The target is the general stress protein CsbD from Chitinophaga.

Target sequence: MKIQLHNWWELKKRLQKRYSHLSEEDLTYEYGKEQELIVRLQKKTGTSHDDMVRIIKSFQVAYLQHELL

Starting binder, a 94-residue minibinder: SNLSDDQLSILILVVKKNKPRIKRMLAAIDDERIFRRELSKLGPIARRDIRRLAREHGVDFSEDDVSDVVRAFRALVFSVFAIKLARRRAAAAQ

This is the structural model for those sequences.
């Protein structure tokens, strides 16, 4: 199963808060092209692949907690 | 805590599938001992859901993979309970 960007609208907001220089265009992707988004975010933030994946996963877990509160 | 991408995806789905039951438990139970007991009963249900969801999505989980997701599921649900309990205790102290 490829990386999935569940609840993208909330994930996008968290990414923009953490990286205020990301534009809406930087955060655009098509379903199935998540790796292209990851590479673009790496370039724009100076973050390694593994660290970017870890950050995205942490935001997704935080969203699940929020949904249940 | 260090789940694969597939495990995280299935965790999200199983939480969403069980959301009404989880929210009922969170609303009805304010005692840690009772909540842990009810959460234990939810464990087998979540495990079956995780296996089904993995199969439906073409994900080949080992039994260890399934158990890691069950553990993360229980930890997530309990973490929400712990937050709600702490908030209730703080409010009662005012």
């Amino acid at each position: 199963m490829k990386i999935q960007l569940h609840n993208w609208w909330e994930l996008k907001k968290r990414l923009q808060k953490r990286y205020s220089h990301l534009s809406e265009e930087d955060l655009t992707y098509e379903y199935g092209k998540e790796q292209e988004l990851i590479v673009r975010l790496q370039k724009k933030t100076g973050t390694s692949h593994d660290d970017m994946v870890r950050i995205i996963k942490s935001f997704q877990v935080a969203y699940l907690q929020h949904e249940l509160l | 805590s260090n789940l694969s991408d597939d495990q995280l995806s299935i965790l999200i789905l199983v939480v969403k599938k069980n959301k009404p039951r989880i929210k009922r438990m969170l609303a009805a139970i304010d005692d840690e001992r009772i909540f842990r007991r009810e959460l234990s009963k939810l464990g087998p249900i979540a495990r079956r859901d995780i296996r089904r969801l993995a199969r439906e999505h073409g994900v080949d989980f080992s039994e260890d993979d399934v158990s890691d997701v069950v553990r993360a599921f229980r930890a997530l649900v309990f973490s929400v309970f712990a937050i709600k309990l702490a908030r209730r205790r703080a409010a009662a102290a005012q």

The site combines the target's N-terminal stretch, from Met1 to Asn7, with its helical C-terminal region, from Val53 to the closing Leu69. The binder faces it mainly with helices 1 and 3 and begins as the current lead. All structures and binding outcomes here are computed, and none has been measured. Changes always refer to binder residues.

## Design 1

Q: What does Ile12→Tyr + Pro44→Arg + His57→Asn do to the starting binder?

A: It ranks about the same, so the changes are not kept. In helix 1, Tyr12 retains the isoleucine's contacts with target His6, Gln60 and Leu64, and adds a hydrogen bond to Asn7. In helix 2, Asn57 lies against target Met1 as the histidine did, while position 44 makes no lasting contact. An extra hydrogen bond does not guarantee a gain.

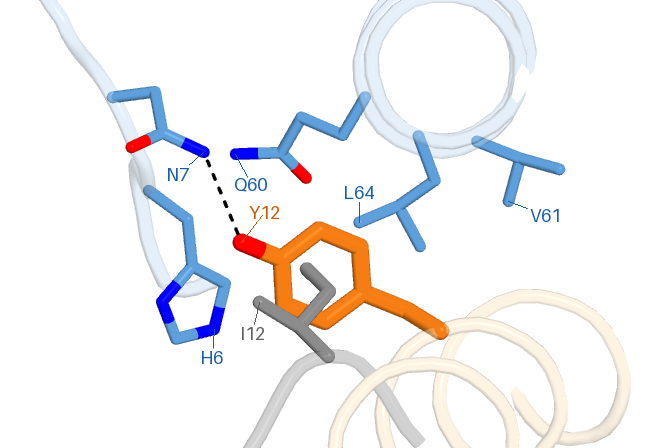
Ile12→Tyr near target His6, Asn7, Gln60, Val61 and Leu64, with the old side chain gray, the new one orange and target residues blue. In every panel, a dashed line is a polar contact in that particular model; the text follows the consensus of the predictions, so the two can differ.

## Design 2

Q: How does Asp5→Thr + Val59→Pro + Ile83→Tyr fare?

A: Predicted binding is essentially unchanged, and the current lead stays. Each new side chain takes over the old role: Thr5 grazes target Val53 and Lys57, loop residue Pro59 meets Met1, and Tyr83 in helix 3 rests against Leu69. These positions appear to tolerate some variety.

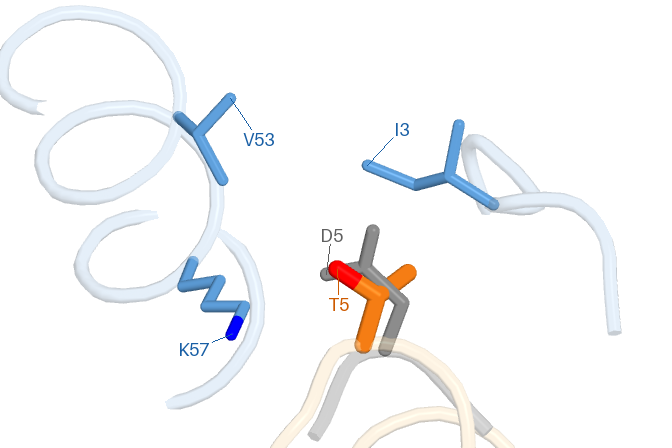
Asp5→Thr with target Ile3, Val53 and Lys57.

## Design 3

Q: What follows from Ile12→Ser + Lys23→Trp + Val59→Ile?

A: The design ranks level with the current lead and is set aside. The small Ser12 touches target Leu64 but no longer His6 or Gln60, and Ile59 loses Met1. Trp23 hydrogen-bonds to the target backbone at Leu68 instead of Glu67. Binder Asp5 gains backbone hydrogen bonds at target Ile3 and Gln4, which may offset the losses.

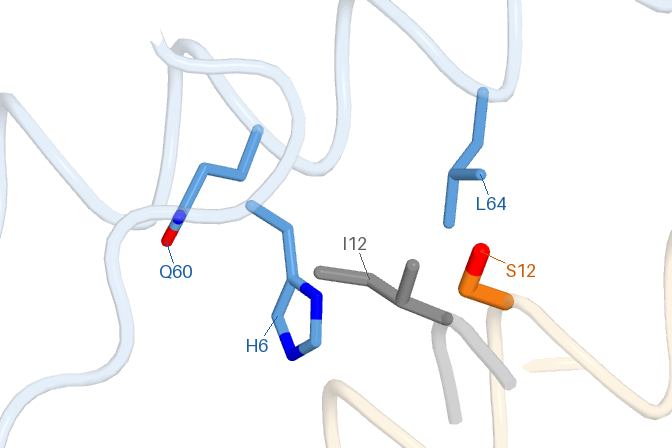
Ile12→Ser with target His6, Gln60 and Leu64.

## Design 4

Q: Does Lys23→Tyr matter on its own?

A: It is expected neither to help nor to hurt, and is not kept. This helix 1 position still hydrogen-bonds to the backbone of target Glu67, and the ring adds contact with Leu68. The lysine's positive charge seems dispensable.

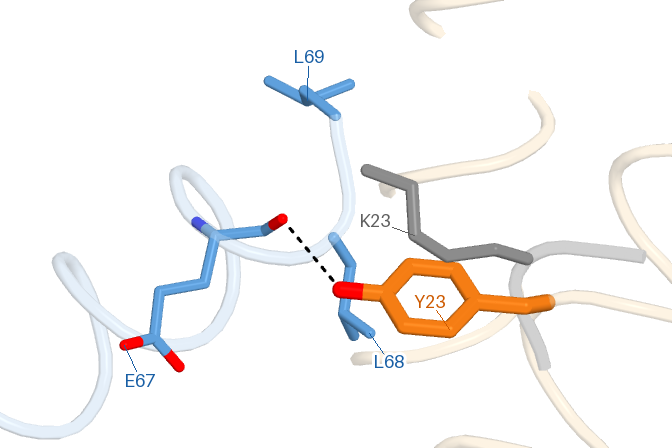
Lys23→Tyr with target Glu67, Leu68 and Leu69.

## Design 5

Q: What happens with Asp5→Ser + Leu13→Tyr + Lys19→Met?

A: The design ranks better and becomes the current lead. All three changes lie in helix 1. Ser5 settles against target Val53, which the aspartate only brushed. Tyr13 hydrogen-bonds to target Gln4, where the leucine had no lasting partner. Met19 trades a salt bridge with target Glu67 for nonpolar contact with Leu68.

Binder Leu8 also gains target Arg54, and Leu11 and Ile12 gain Val61, though Lys23 loses its hydrogen bond and Leu76 loses its hold on Gln65. A closer fit along helix 1 may outweigh those losses, but no single change can take the credit.

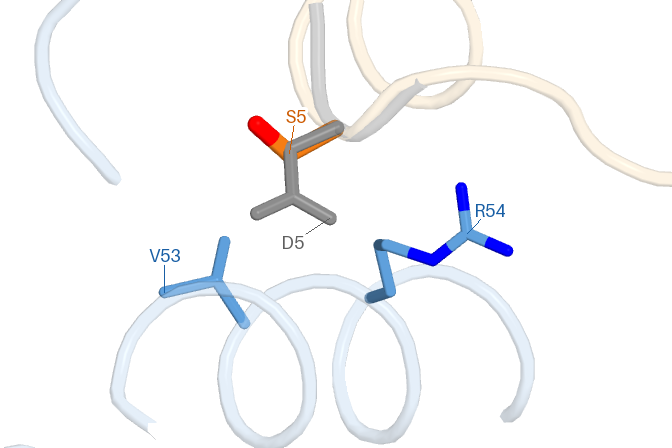
Asp5→Ser near target Val53 and Arg54, with the old binder laid onto the new pose.

## Design 6

Q: Where does Ser1→Tyr + Leu3→Asp + Leu26→Ile leave the binder?

A: It is far less likely to bind, by the model, and is dropped. No reliable placement emerges, so only the old contacts offer clues. In the current lead's opening loop, Ser1 skims target Arg54 and the Leu3 backbone hydrogen-bonds to it, while Leu26 in helix 1 meets Leu68. Asp3 might be repelled by target Asp50 and Asp51, or the β-branched Ile26 might fit less well.

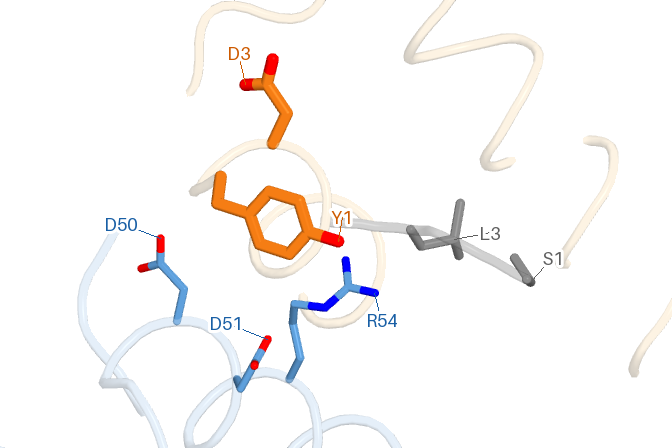
Ser1→Tyr and Leu3→Asp near target Asp50, Asp51 and Arg54, with the variant laid onto the earlier design's pose.

## Design 7

Q: What is the effect of Ser1→Asp + Leu8→His + Val80→Met?

A: This combination is predicted to impair binding, so the current lead stands. Asp1 has no lasting contact. His8 keeps target Lys57 and hydrogen-bonds to Gln60, but gives up Arg54. In helix 3, the longer Met80 keeps target Gln65 and Leu68 while exchanging Leu69 for Leu64. Binder Leu3, Ser5 and Leu11 also lose contacts, suggesting that the start of the binder sits less snugly.

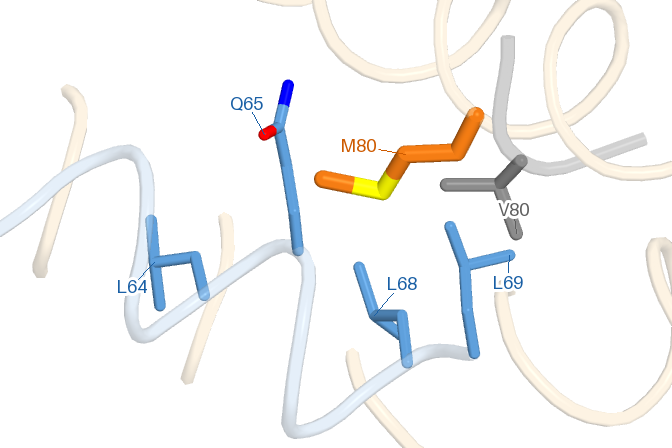
Val80→Met with target Leu64, Gln65, Leu68 and Leu69.

## Design 8

Q: How does the binder respond to Asp6→Phe + Leu26→Phe + Lys84→Glu?

A: It ranks far worse and is not kept. The model cannot place it with confidence. In the current lead, Asp6 lightly touches target Met1, Leu26 meets Leu68, and Lys84 in helix 3 both lies against Leu69 and hydrogen-bonds to its backbone. Leu69 ends the target chain, so its carboxylate may repel Glu84. Either phenylalanine could also be too bulky.

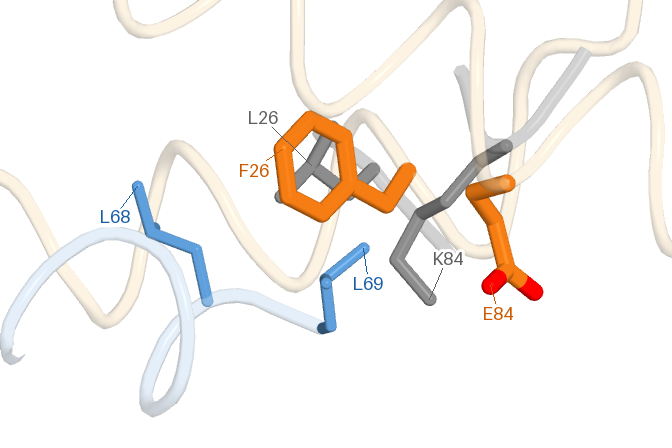
Leu26→Phe and Lys84→Glu with target Leu68 and Leu69.

## Design 9

Q: What comes of His57→Ser + Leu76→Glu + Lys84→Glu?

A: The design is predicted to bind more weakly and is discarded. Ser57 keeps only a faint touch on target Met1. Glu76 in helix 3 presses a charged side chain against the nonpolar target Val61, which the leucine only grazed. Glu84 still meets Leu69 but loses the backbone hydrogen bond. Since this design holds a pose, Glu84 alone probably does not explain the collapse of design 8.

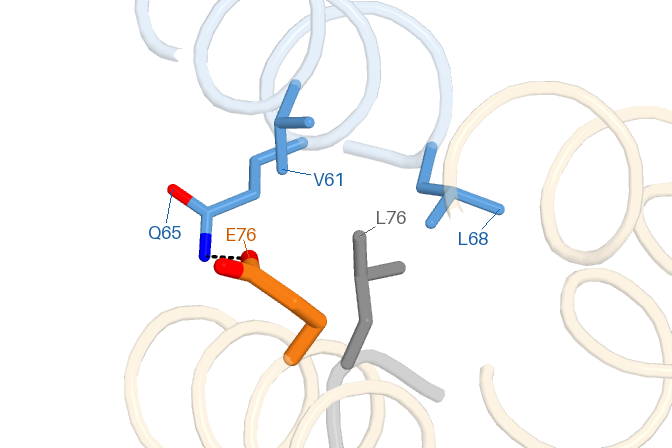
Leu76→Glu with target Val61, Gln65 and Leu68.

## Design 10

Q: What about Leu8→Gln + His57→Leu + Ser79→Tyr?

A: It is expected to hurt greatly and is dropped. With no dependable pose, the cause is uncertain. In the current lead, Leu8 lies along target Arg54 and Lys57, whose long carbon stems may prefer leucine to polar glutamine. His57 meets target Met1, and Ser79 in helix 3 hydrogen-bonds to Gln65, in a space where tyrosine may not fit.

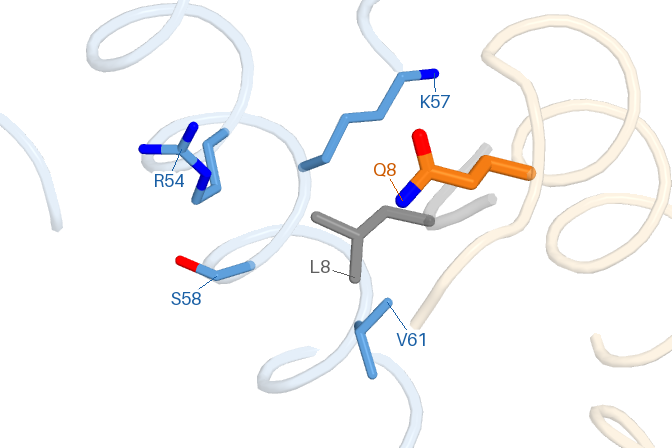
Leu8→Gln with target Arg54, Lys57, Ser58 and Val61.

## Design 11

Q: What does the charge reversal Lys16→Glu do?

A: The ranking hardly moves, and Lys16 is retained. This helix 1 lysine leans on target Leu64, whereas the glutamate only skims Leu64 and His6. Neither that contact nor the sign of the charge appears to matter much.

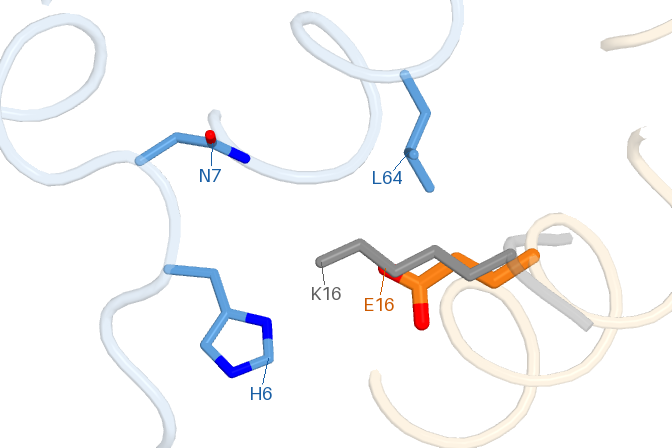
Lys16→Glu with target His6, Asn7 and Leu64.

## Design 12

Q: How does Ala82→Leu compare with the current lead?

A: It is about as likely to bind, by the model, and is not adopted. Neither side chain at this helix 3 position makes lasting contact with the target, so the added nonpolar bulk has nothing there to cover.

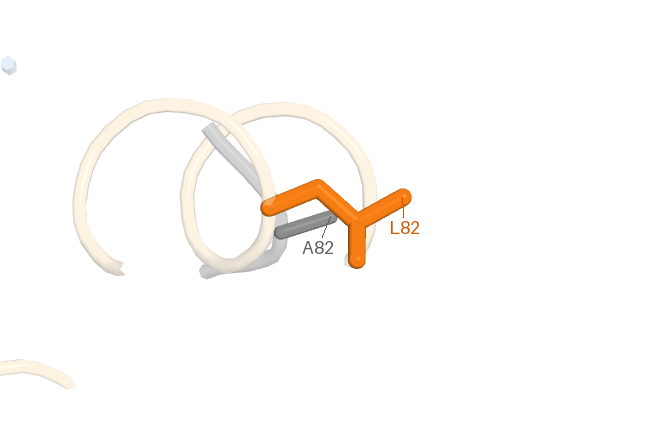
Ala82→Leu, with no target residue close enough to be drawn.

## Design 13

Q: What results from Tyr13→Thr + Val80→Met + Arg87→Met?

A: The design ranks far worse, and the current lead remains. No trustworthy pose is found. Thr13 is probably too short to reach target Gln4 as the tyrosine does. Val80 nestles among target Gln65, Leu68 and Leu69, while Arg87 only brushes Leu69. Met80 also appears in design 7, which ranks worse but keeps a pose, so it may contribute without being the whole cause.

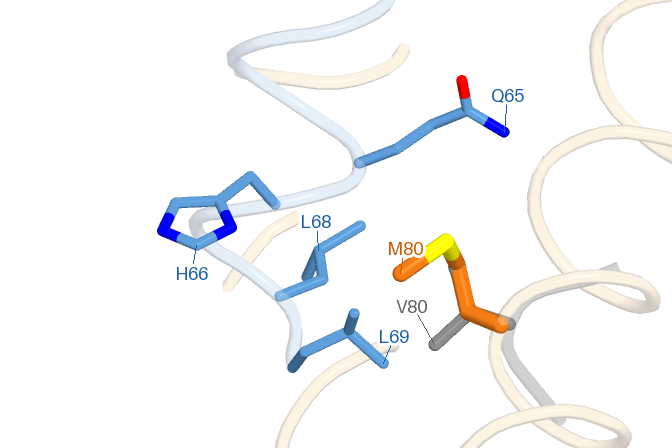
Val80→Met with target Gln65, His66, Leu68 and Leu69.

## Design 14

Q: What difference does Asn2→Asp make?

A: Predicted binding stays about level, and the change is not kept. Both versions of this loop residue merely graze target Arg54, so the new negative charge finds no salt bridge. Binder Ser5 loses target Val53 and Ile12 loses Gln60, at no evident cost.

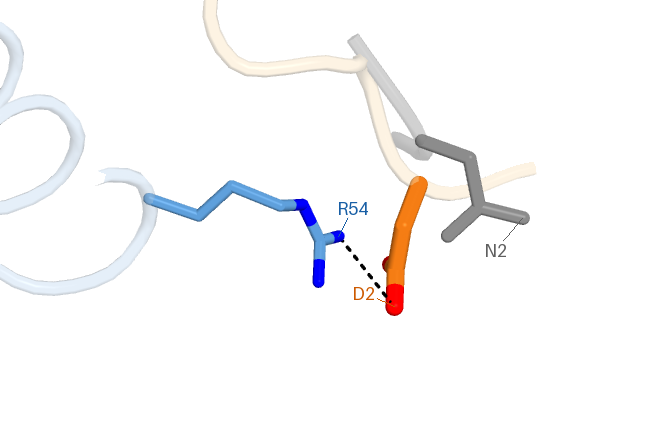
Asn2→Asp with target Arg54.

## Design 15

Q: What does Ile12→Tyr + Pro44→Arg + His57→Asn do to the current lead?

A: It is predicted to bind far more tightly and becomes the current lead. Tyr12 keeps target Gln60, Val61 and Leu64, adds His6 and hydrogen-bonds to Asn7. Its ring and hydroxyl suit a spot that is part nonpolar, part polar. Binder Tyr13 gains a hydrogen bond to target His6, Asp6 gains one to the Met1 backbone, and Ser9 meets Lys57. Asn57 still touches Met1. Arg44 has no lasting target contact, though replacing proline may steady helix 2.

The same changes make no clear difference in design 1, so their value depends on those from design 5. Plausibly Tyr12 and Tyr13 work together around target His6, but neither is tested alone.

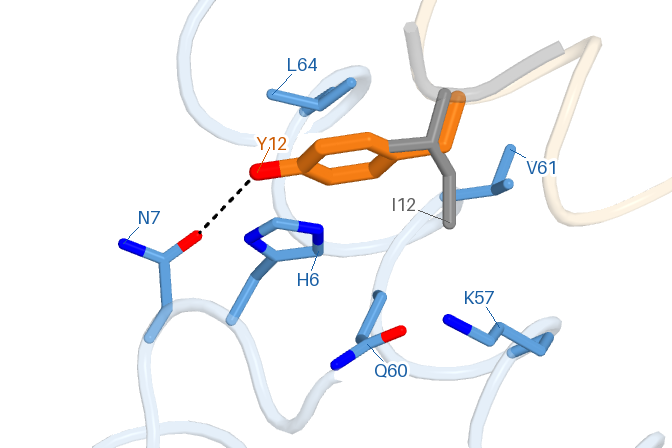
Ile12→Tyr with target His6, Asn7, Lys57, Gln60, Val61 and Leu64.

## Design 16

Q: How does Met19→Phe + Leu26→Tyr + Ser79→Asn turn out?

A: It is less likely to bind, by the model, and is set aside. Phe19 keeps target Leu64 and Leu68 and adds Glu67, while Tyr26 still meets Leu68. Asn79 loses the serine's hydrogen bond to target Gln65. Binder Tyr12 also loses target Val61, and Tyr13 loses Met1. The larger rings may nudge helix 1 out of place, or the missing hydrogen bond may be responsible.

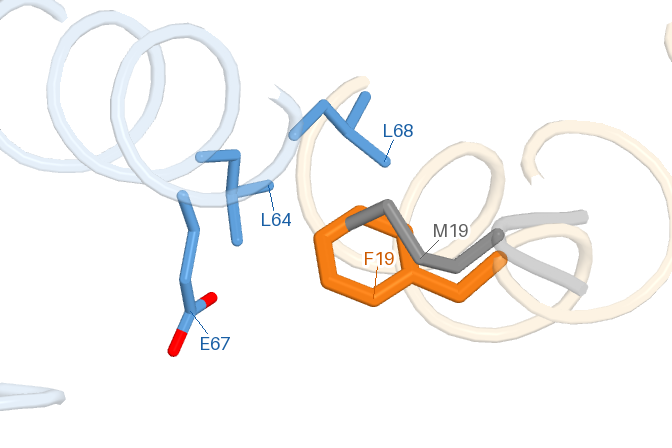
Met19→Phe with target Leu64, Glu67 and Leu68.

## Design 17

Q: What happens after Leu3→Tyr + Tyr12→Arg + Arg87→Ala?

A: The design is predicted to bind far more weakly and is dropped. The model finds no convincing placement. Leu3 and Arg87 only skim target Arg54 and Leu69, respectively, which makes Tyr12→Arg the likeliest cause. It would replace a well-surrounded ring with a flexible, charged chain beside target Val61 and Leu64. The other changes cannot be excluded.

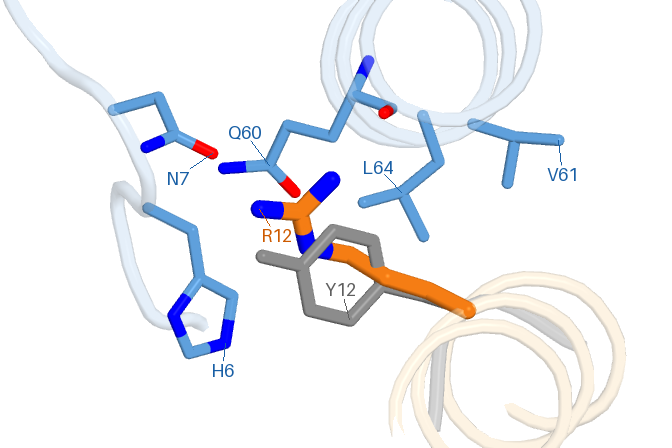
Tyr12→Arg near target His6, Asn7, Gln60, Val61 and Leu64, with the variant laid onto the earlier design's pose.

## Design 18

Q: What does Asn18→Leu do by itself?

A: It is predicted to improve binding and is carried forward. Neither residue makes lasting target contact, so direct contacts do not explain the gain. Leucine favors helices more than asparagine does and may stabilize helix 1. Earlier in that helix, Ser5 lets go of target Val53, and both Ser5 and Ser9 now hydrogen-bond to Lys57.

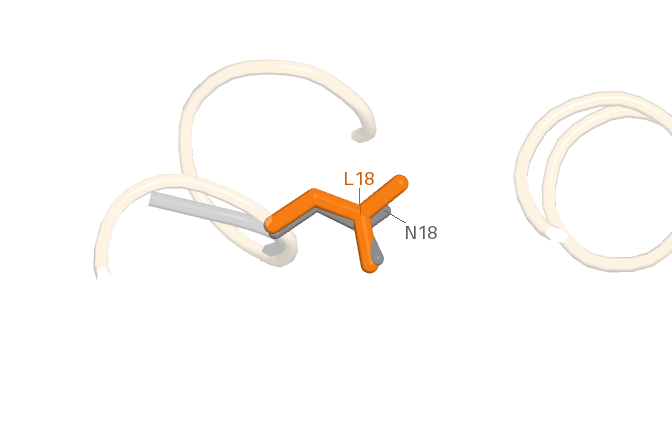
Asn18→Leu, with no target residue close enough to be drawn.

## What this target wants

Design 18 is the best overall. It ranks far better than the start and has a confidently predicted interface. It carries Asp5→Ser + Ile12→Tyr + Leu13→Tyr + Asn18→Leu + Lys19→Met + Pro44→Arg + His57→Asn.

Final sequence: SNLSSDQLSILYYVVKKLMPRIKRMLAAIDDERIFRRELSKLGRIARRDIRRLARENGVDFSEDDVSDVVRAFRALVFSVFAIKLARRRAAAAQ

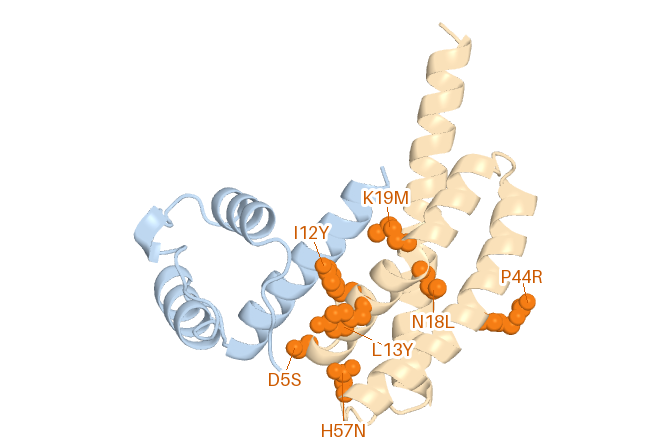
The whole final complex, with the target pale blue, the binder pale orange and the side chains that differ from the start as orange spheres.

The predictions favor a binder whose helix 1 spans both parts of the site. Tyrosines at 12 and 13 supply rings and hydrogen bonds around target Gln4, His6 and Asn7, with Tyr12 also reaching Gln60, Val61 and Leu64. Serines at 5 and 9 hydrogen-bond to target Lys57, and binder Asp6, Ile10, Asn57 and Val59 surround Met1. Nonpolar binder Leu8, Leu11, Val15, Met19, Ile22 and Leu26 follow the target from Arg54 to Leu68, while a helix-friendly leucine at 18 is expected to help indirectly.

On helix 3, the predictions favor keeping the small Ser79 to hydrogen-bond with target Gln65, the compact Val80 beside Leu68 and Leu69, and Lys84 at the target's chain end.

They argue against polar residues at binder position 8, arginine at 12, threonine at 13, replacing Leu26 or Ser79, methionine at 80, and glutamate at 76 or 84. Each warning comes from designs with several changes, so none is established alone.